How does a small protein hold on to an exposed stretch of β-sheet? The site before us offers a strand edge with backbone groups free to hydrogen-bond, a face of largely nonpolar side chains, and charged residues around the rim. A binder has to accommodate all of these at once. Our target is holo-[acyl-carrier-protein] synthase from Chlamydia trachomatis serovar D, and our binder is a 74-residue minibinder. Every structure and outcome here is computed, and none has been measured.

Here is the target: MFGVGIDIIEIDRIRKSYQTYGDRFLKKIFTEGERVYCFSKSNPYASLAARFAAKEAVAKALGTGIGKLLKWKEIEMCRDSRQPQVVVPEALLCSLGVKRVLLSVSHSREYATAVAIAE

And here is the starting binder: MVSIRFYVDPEELSEMSKRGITSEDMRSHLEKAVKSLKEEGKPEYEKAIKALEKIIEDEEARKKFAENLNKGLQ

This is the structural model for those sequences.
């Protein structure tokens, strides 16, 4: 199934989740590489929110959602300008007949927005 | 958090990927997203709708979204 997924999330919601659940929240959602990279930034919550939105948008574009077929940490947004922009299990893409996943993320002071295209 | 999905005709998606994704493609997709959220009518969506509408009206933001998506087509 092919599609477009869009997700928008308040950056402060990521901050509040970390304040409430600590490292358990981060380790559930983000890979070690993502955590290391995001906390190297001056505003780690914006970077974390962007990655959270990206994972949601990718899962929506693929039609799976986050759950049985696709776990949070199986979607990894690449560092800065590296290609591909997002890594998803190749076996899942093959089973869905998807050639690739395109991703774009952005954030403002308050929101992170992600757009994903599965083709 | 506000998250939506919609279907795009596979032939339309294939053509869009071959010719390159444009800021107008981004406007079209974002407008569909806003319409879907407005149809649900939940008050918690109001701020997200406004944020998306700001992106819709900002051609440079849409160009940047399209540009980043196109990088994956290389």
């Amino acid at each position: 199934m092919f599609g477009v997924g869009i997700d928008i999330i308040e950056i402060d919601r990521i901050r509040k989740s970390y304040q409430t659940y600590g490292d358990r929240f981060l380790k559930k959602i983000f890979t070690e590489g993502e955590r290391v990279y995001c906390f190297s930034k001056s505003n780690p919550y914006a970077s974390l929110a962007a990655r959270f939105a990206a994972k949601e948008a990718v899962a929506k574009a693929l039609g799976t959602g986050i759950g049985k077929l696709l776990k949070w940490k199986e979607i990894e947004m690449c560092r800065d300008s590296r290609q591909p922009q997002v890594v998803v299990p190749e076996a899942l893409l093959c089973s869905l007949g998807v050639k690739r996943v395109l991703l774009s993320v952005s954030h403002s002071r308050e929101y992170a927005t992600a757009v994903a295209i599965a083709e | 958090m506000v998250s939506i999905r919609f279907y795009v005709d596979p032939e339309e998606l294939s053509e869009m990927s071959k010719r390159g994704i444009t800021s107008e493609d981004m406007r079209s997709h974002l407008e569909k997203a806003v319409k879907s959220l407005k149809e649900e009518g939940k008050p918690e969506y109001e701020k997200a709708i406004k944020a998306l509408e700001k992106i819709i009206e900002d051609e440079e933001a849409r160009k940047k979204f399209a540009e980043n998506l196109n990088k994956g087509l290389q």

The binder's strand pairs with the target's backbone at Val4, Ile6 and Ile8, while its helices cover the neighbouring sheet. Each step alters the running best, initially this design, and is judged against it.

We begin in the binder's fourth helix. With G72S introduced, predicted affinity falls. Gly72 only brushes the target's Gln83, Gln85, Arg100 and Leu102, and the serine variant cannot be placed reliably. Perhaps the helix passes too close to allow a side chain.

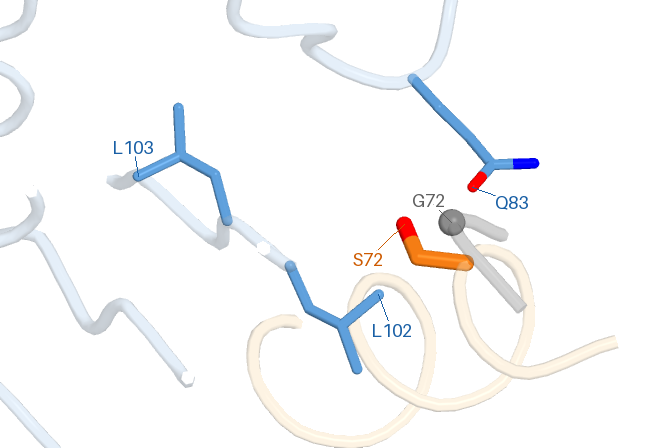
G72S beside target Gln83, Leu102 and Leu103, with the old side chain gray, the new one orange and target residues blue. Here and below, any dashes link polar atoms that lie close in one sampled model; the description keeps to bonds found in a majority of the models.

The binder is next altered by G72M, and its modelled grip loosens. Methionine is flexible and might suit the target's Leu102, but again no trustworthy complex emerges. Polar and nonpolar replacements both lose, which suggests a shortage of room, and glycine stays.

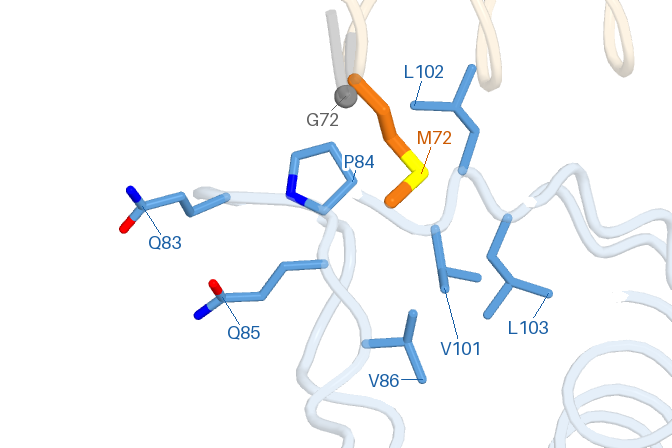
G72M among target Gln83, Gln85, Leu102 and Leu103.

With A48V, the binder is predicted to hold the target less firmly. Ala48, in its third helix, grazes the target's Ile8 and Tyr111. Valine's contacts are uncertain, though its branched side chain is bulkier and generally less comfortable in a helix.

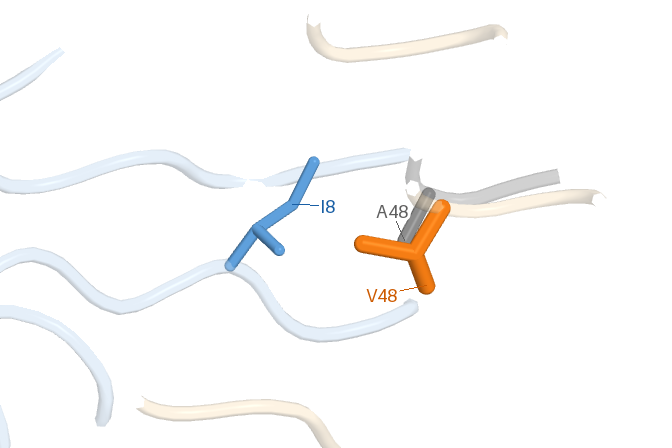
A48V near target Ile8.

With A51K and L52M introduced in that same helix, computed affinity falls. The binder's Ala51 rests against target Tyr111, and its Leu52 against target Ile8. Longer side chains may disturb that fit, but the variant's placement is unreliable and neither change can be singled out.

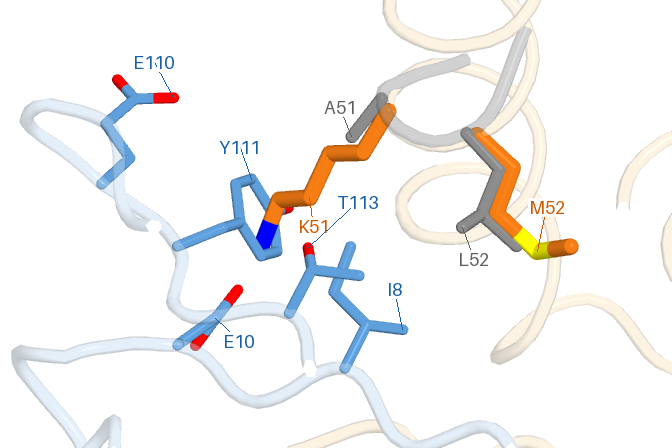
A51K and L52M laid onto the earlier design's pose, near target Ile8, Glu10 and Tyr111.

Now S17L alters the first helix, and the predicted grip tightens greatly. Ser17 hydrogen-bonds to the target's Glu119, whereas leucine lies against that residue. Glutamate has a hydrocarbon stem, and covering nonpolar surface here plausibly outweighs an exposed hydrogen bond. This becomes the running best.

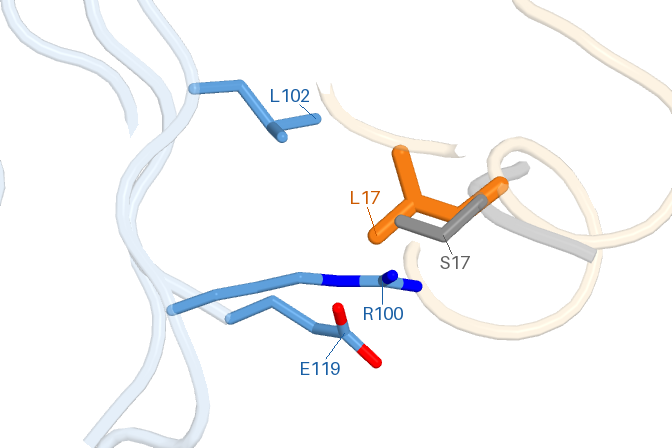
S17L with target Arg100, Leu102 and Glu119.

With L30F added, the binder is expected to hold far more firmly. Leu30, in its second helix, scarcely reaches the target's Ile6. Phenylalanine settles against target Ile6, Thr113 and Val115, so the broad ring probably fills space that leucine leaves empty. We carry it forward alongside S17L.

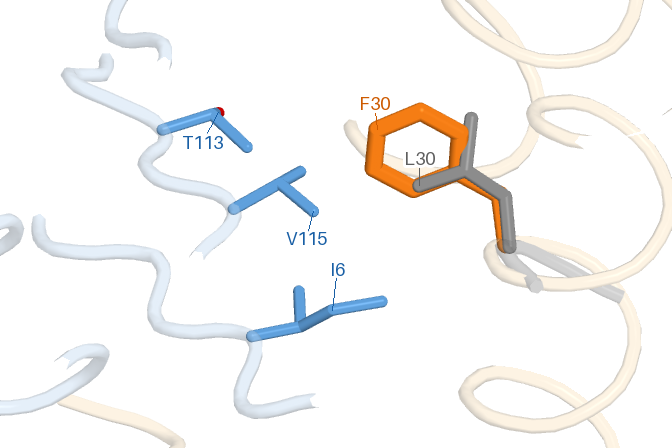
L30F with target Ile6, Thr113 and Val115.

With Y7I and L52V introduced, predicted affinity holds about steady. Binder position 7, in a loop, only skims the target's Phe2 either way, and valine keeps leucine's contact with target Ile8. Little differs at the interface, and we keep neither change.

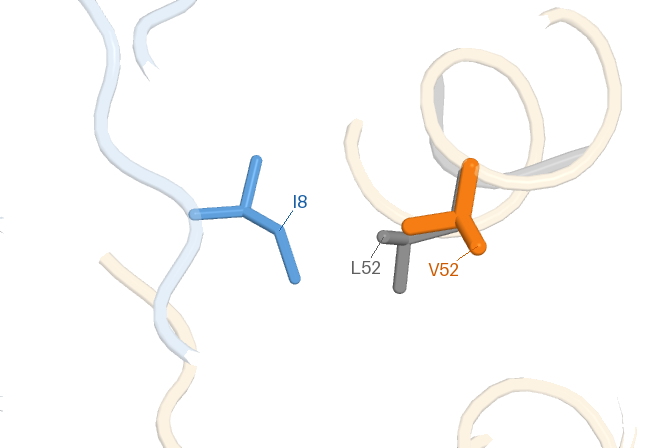
L52V beside target Ile8.

The binder's strand is altered by I4L and R5D, and its modelled grip loosens. Leucine preserves the backbone hydrogen bond to target Ile6. The binder's Arg5 lies along the target's Lys60 and Gly63 and hydrogen-bonds to the Lys60 backbone, while aspartate merely touches Lys60. Losing that long hydrogen-bond donor may be the cost, although leucine could contribute.

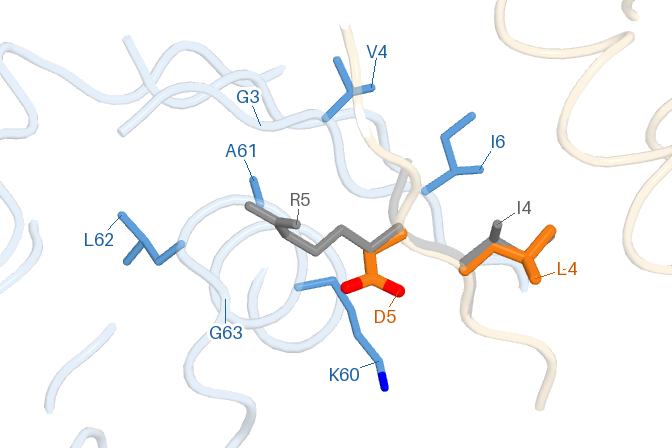
I4L and R5D with target Ile6, Lys60 and Gly63.

With M16W, the binder is predicted to hold far less firmly. Met16, in the first helix, hardly meets the target's Ile117, while tryptophan presses against it. That added contact does not explain the loss; possibly the rigid indole crowds its surroundings.

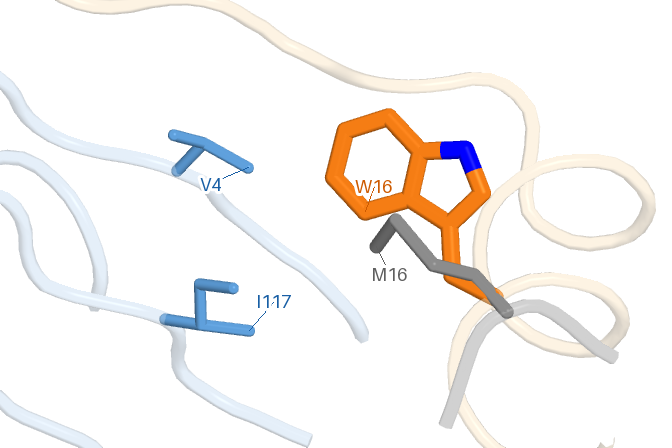
M16W near target Val4 and Ile117.

With L13W and L73Y introduced, computed affinity falls sharply. The binder's Trp13 keeps leucine's contacts with target Phe2 and Ile117 and adds Val4. Its Tyr73 still meets target Leu102 and also reaches Glu119. The rings may be too bulky for these places, but the contacts show no clear cause, and we cannot divide the blame.

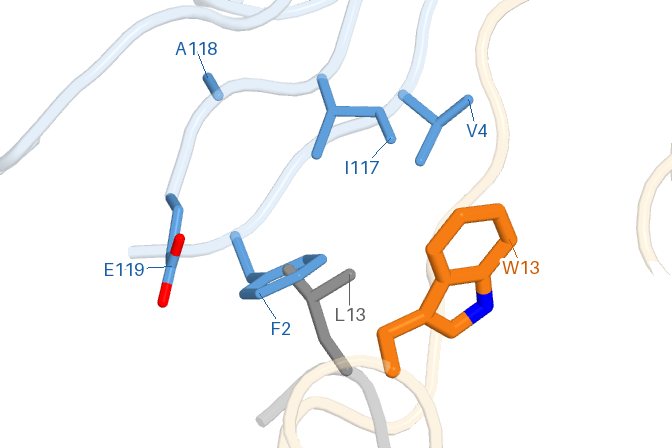
L13W among target Phe2, Val4 and Ile117.

The binder is altered by M1S and S3K, leaving its predicted grip much as it was. Its Met1 lies against the target's Asp7, Ile9, Phe52 and Glu56; serine keeps Ile9, loses Phe52 and hydrogen-bonds to both acids. At binder position 3, lysine trades a hydrogen bond to target Asp7 for a salt bridge with Glu56, and the binder's Ile4 gains contact with target Ile6. Gains and losses may cancel, and the running best stands.

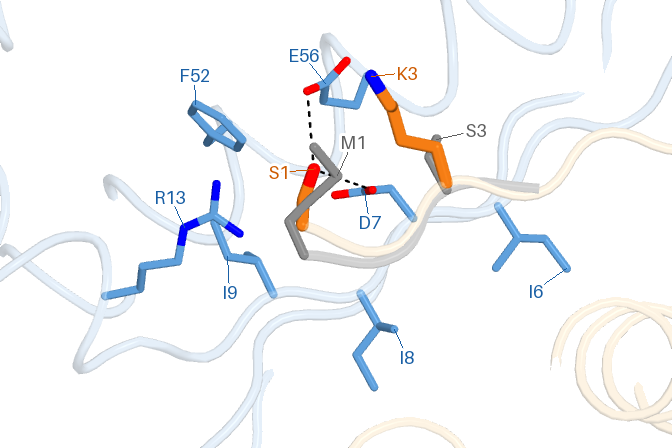
M1S and S3K with target Asp7, Ile9, Phe52 and Glu56.

With F6V and H29I, the binder is modelled as holding far more firmly. Like phenylalanine, its Val6 pairs with the backbone of target Val4 and rests against Val4 and Ile6. Binder position 29 only grazes those residues, before and after. The contacts thus leave the gain unexplained. Valine favors strands, and isoleucine may suit a nonpolar interior better than histidine, but the credit belongs to the pair. Both join the running best.

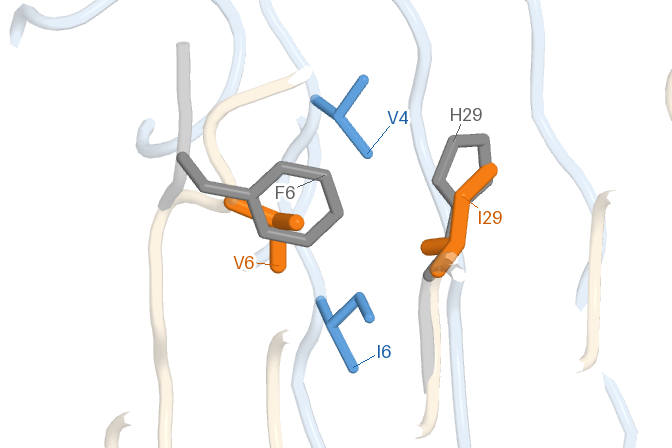
F6V and H29I with target Val4 and Ile6.

With I55V introduced, expected affinity is roughly unchanged. Ile55, in the binder's third helix, leans on target Thr113, and the shorter valine makes no lasting contact with the target. That touch apparently contributes little, though isoleucine stays.

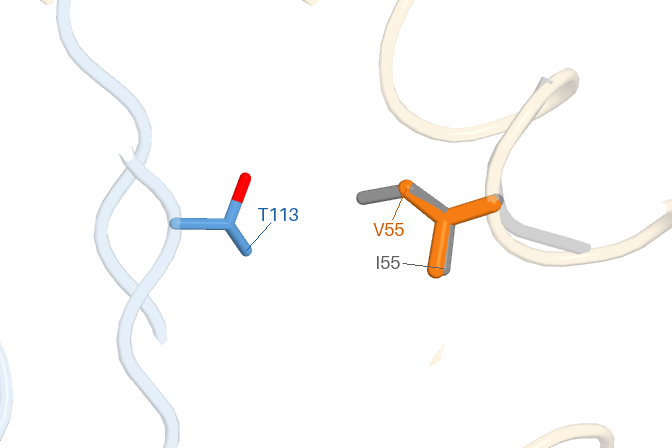
I55V near target Thr113.

The binder is altered by S3K alone, and its computed grip loosens. Lysine again forms a salt bridge with target Glu56, and the binder's Ile4 again gains contact with target Ile6, but serine's hydrogen bond and contact with target Asp7 disappear. An exposed ion pair may be poor compensation. Earlier, Ser1 perhaps made up the difference by bonding to Asp7, although the running best has also changed since then.

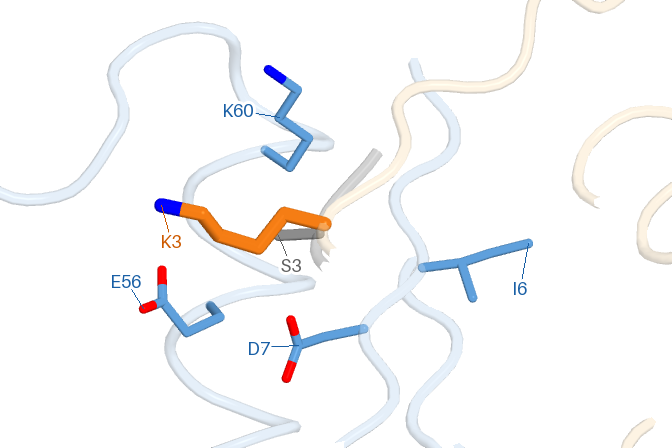
S3K with target Asp7, Glu56 and Lys60.

With I29F and F65R, the binder is predicted to hold much less firmly. Its Phe65, in the fourth helix, spreads across the target's Ser104, Val105, Ser106, Thr113 and Val115, while its Ile29 makes only glancing contact. The variant has no dependable placement. Burying arginine's charge could be costly, and a ring at position 29 could crowd the binder's interior.

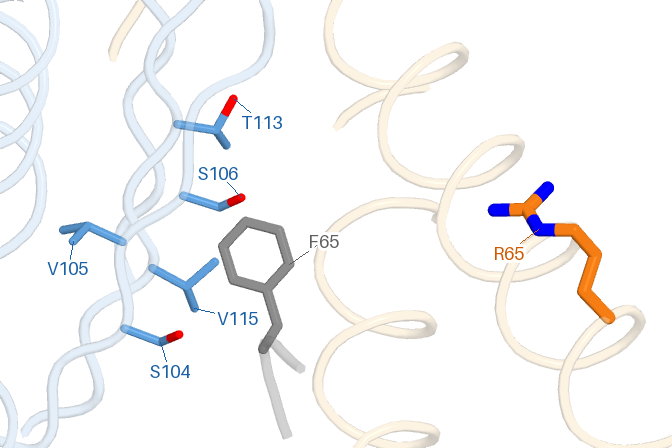
F65R laid onto the earlier design's pose, with target Ser104, Val105, Ser106, Thr113 and Val115.

With F65Y introduced, modelled affinity stays about level. Tyrosine retains the backbone hydrogen bond to target Ser104 and the ring's contacts, except that with Val105. This partly polar patch seems to accept either ring, and phenylalanine remains.

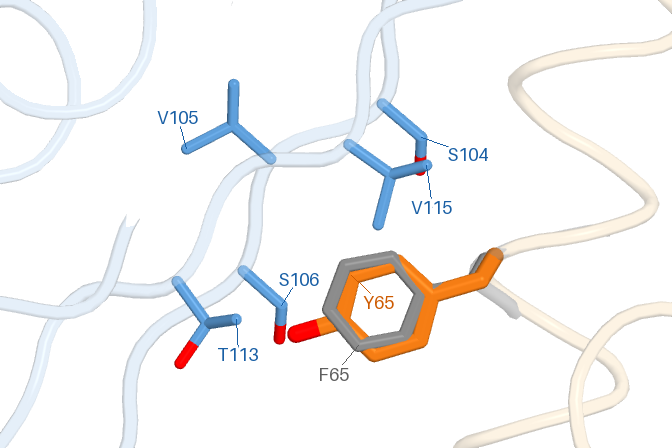
F65Y with target Ser104, Val105, Ser106, Thr113 and Val115.

The binder is altered by R5I and V6F, and its predicted grip loosens greatly. Isoleucine touches target Lys60 as arginine does, and phenylalanine keeps valine's backbone pairing and contacts with target Val4 and Ile6. Nearby, the binder's Ser3 shifts its packing from target Asp7 to Lys60, while its Ile4 gains target Ile6 and its Tyr7 gains target Met1. These small shifts hardly explain the loss. It fits a preference for valine at position 6, but removing arginine may matter too.

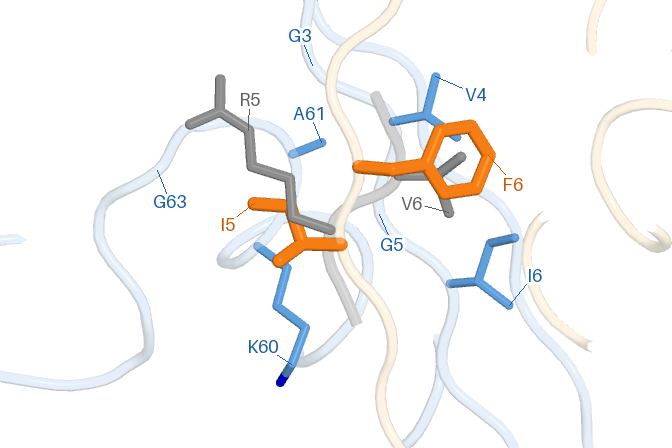
R5I and V6F with target Val4, Ile6 and Lys60.

The best design overall therefore carries F6V, S17L, H29I and L30F. It is predicted to bind far better than the start, and its interface is modelled with confidence.

Here is its sequence: MVSIRVYVDPEELSEMLKRGITSEDMRSIFEKAVKSLKEEGKPEYEKAIKALEKIIEDEEARKKFAENLNKGLQ

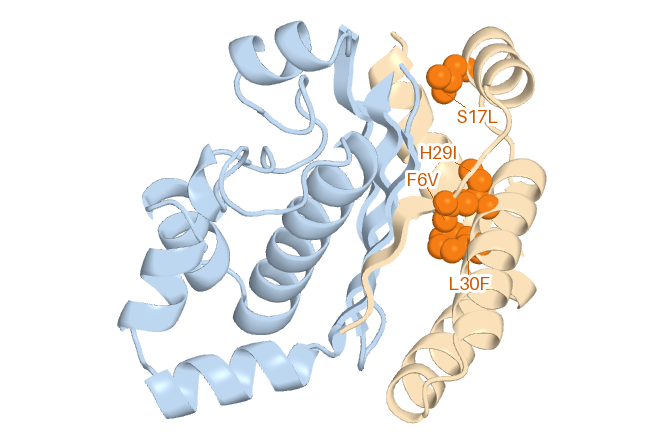
The final complex, with the target pale blue, the binder pale orange and the side chains that differ from the start as orange spheres.

So what does this target want? The predictions favor a binder strand whose positions 2, 4 and 6 pair with the target's Ile8, Ile6 and Val4, with serine at 3 facing target Asp7 and arginine at 5 beside target Lys60. Over the sheet they favor well-fitted nonpolar side chains: leucines at binder positions 13 and 17 by target Phe2 and Ile117, phenylalanine at 30 over target Ile6 and Val115, and phenylalanine or tyrosine at 65 by target Ser104. The binder's Val6 and Ile29 are favored as a pair, and its Leu69 and Leu73 cover target Leu102.

The predictions also favor keeping the binder small at Ala48 and at Gly72, whose backbone ends up hydrogen-bonded to target Arg100. They argue against tryptophan at binder position 16 and a lone change to lysine at 3. Judging only from paired changes, they also discourage large rings at 13, 29 and 73, lysine at 51 with methionine at 52, replacing Arg5, and arginine at 65. Added contact seems to help only where the side chain fits the space available.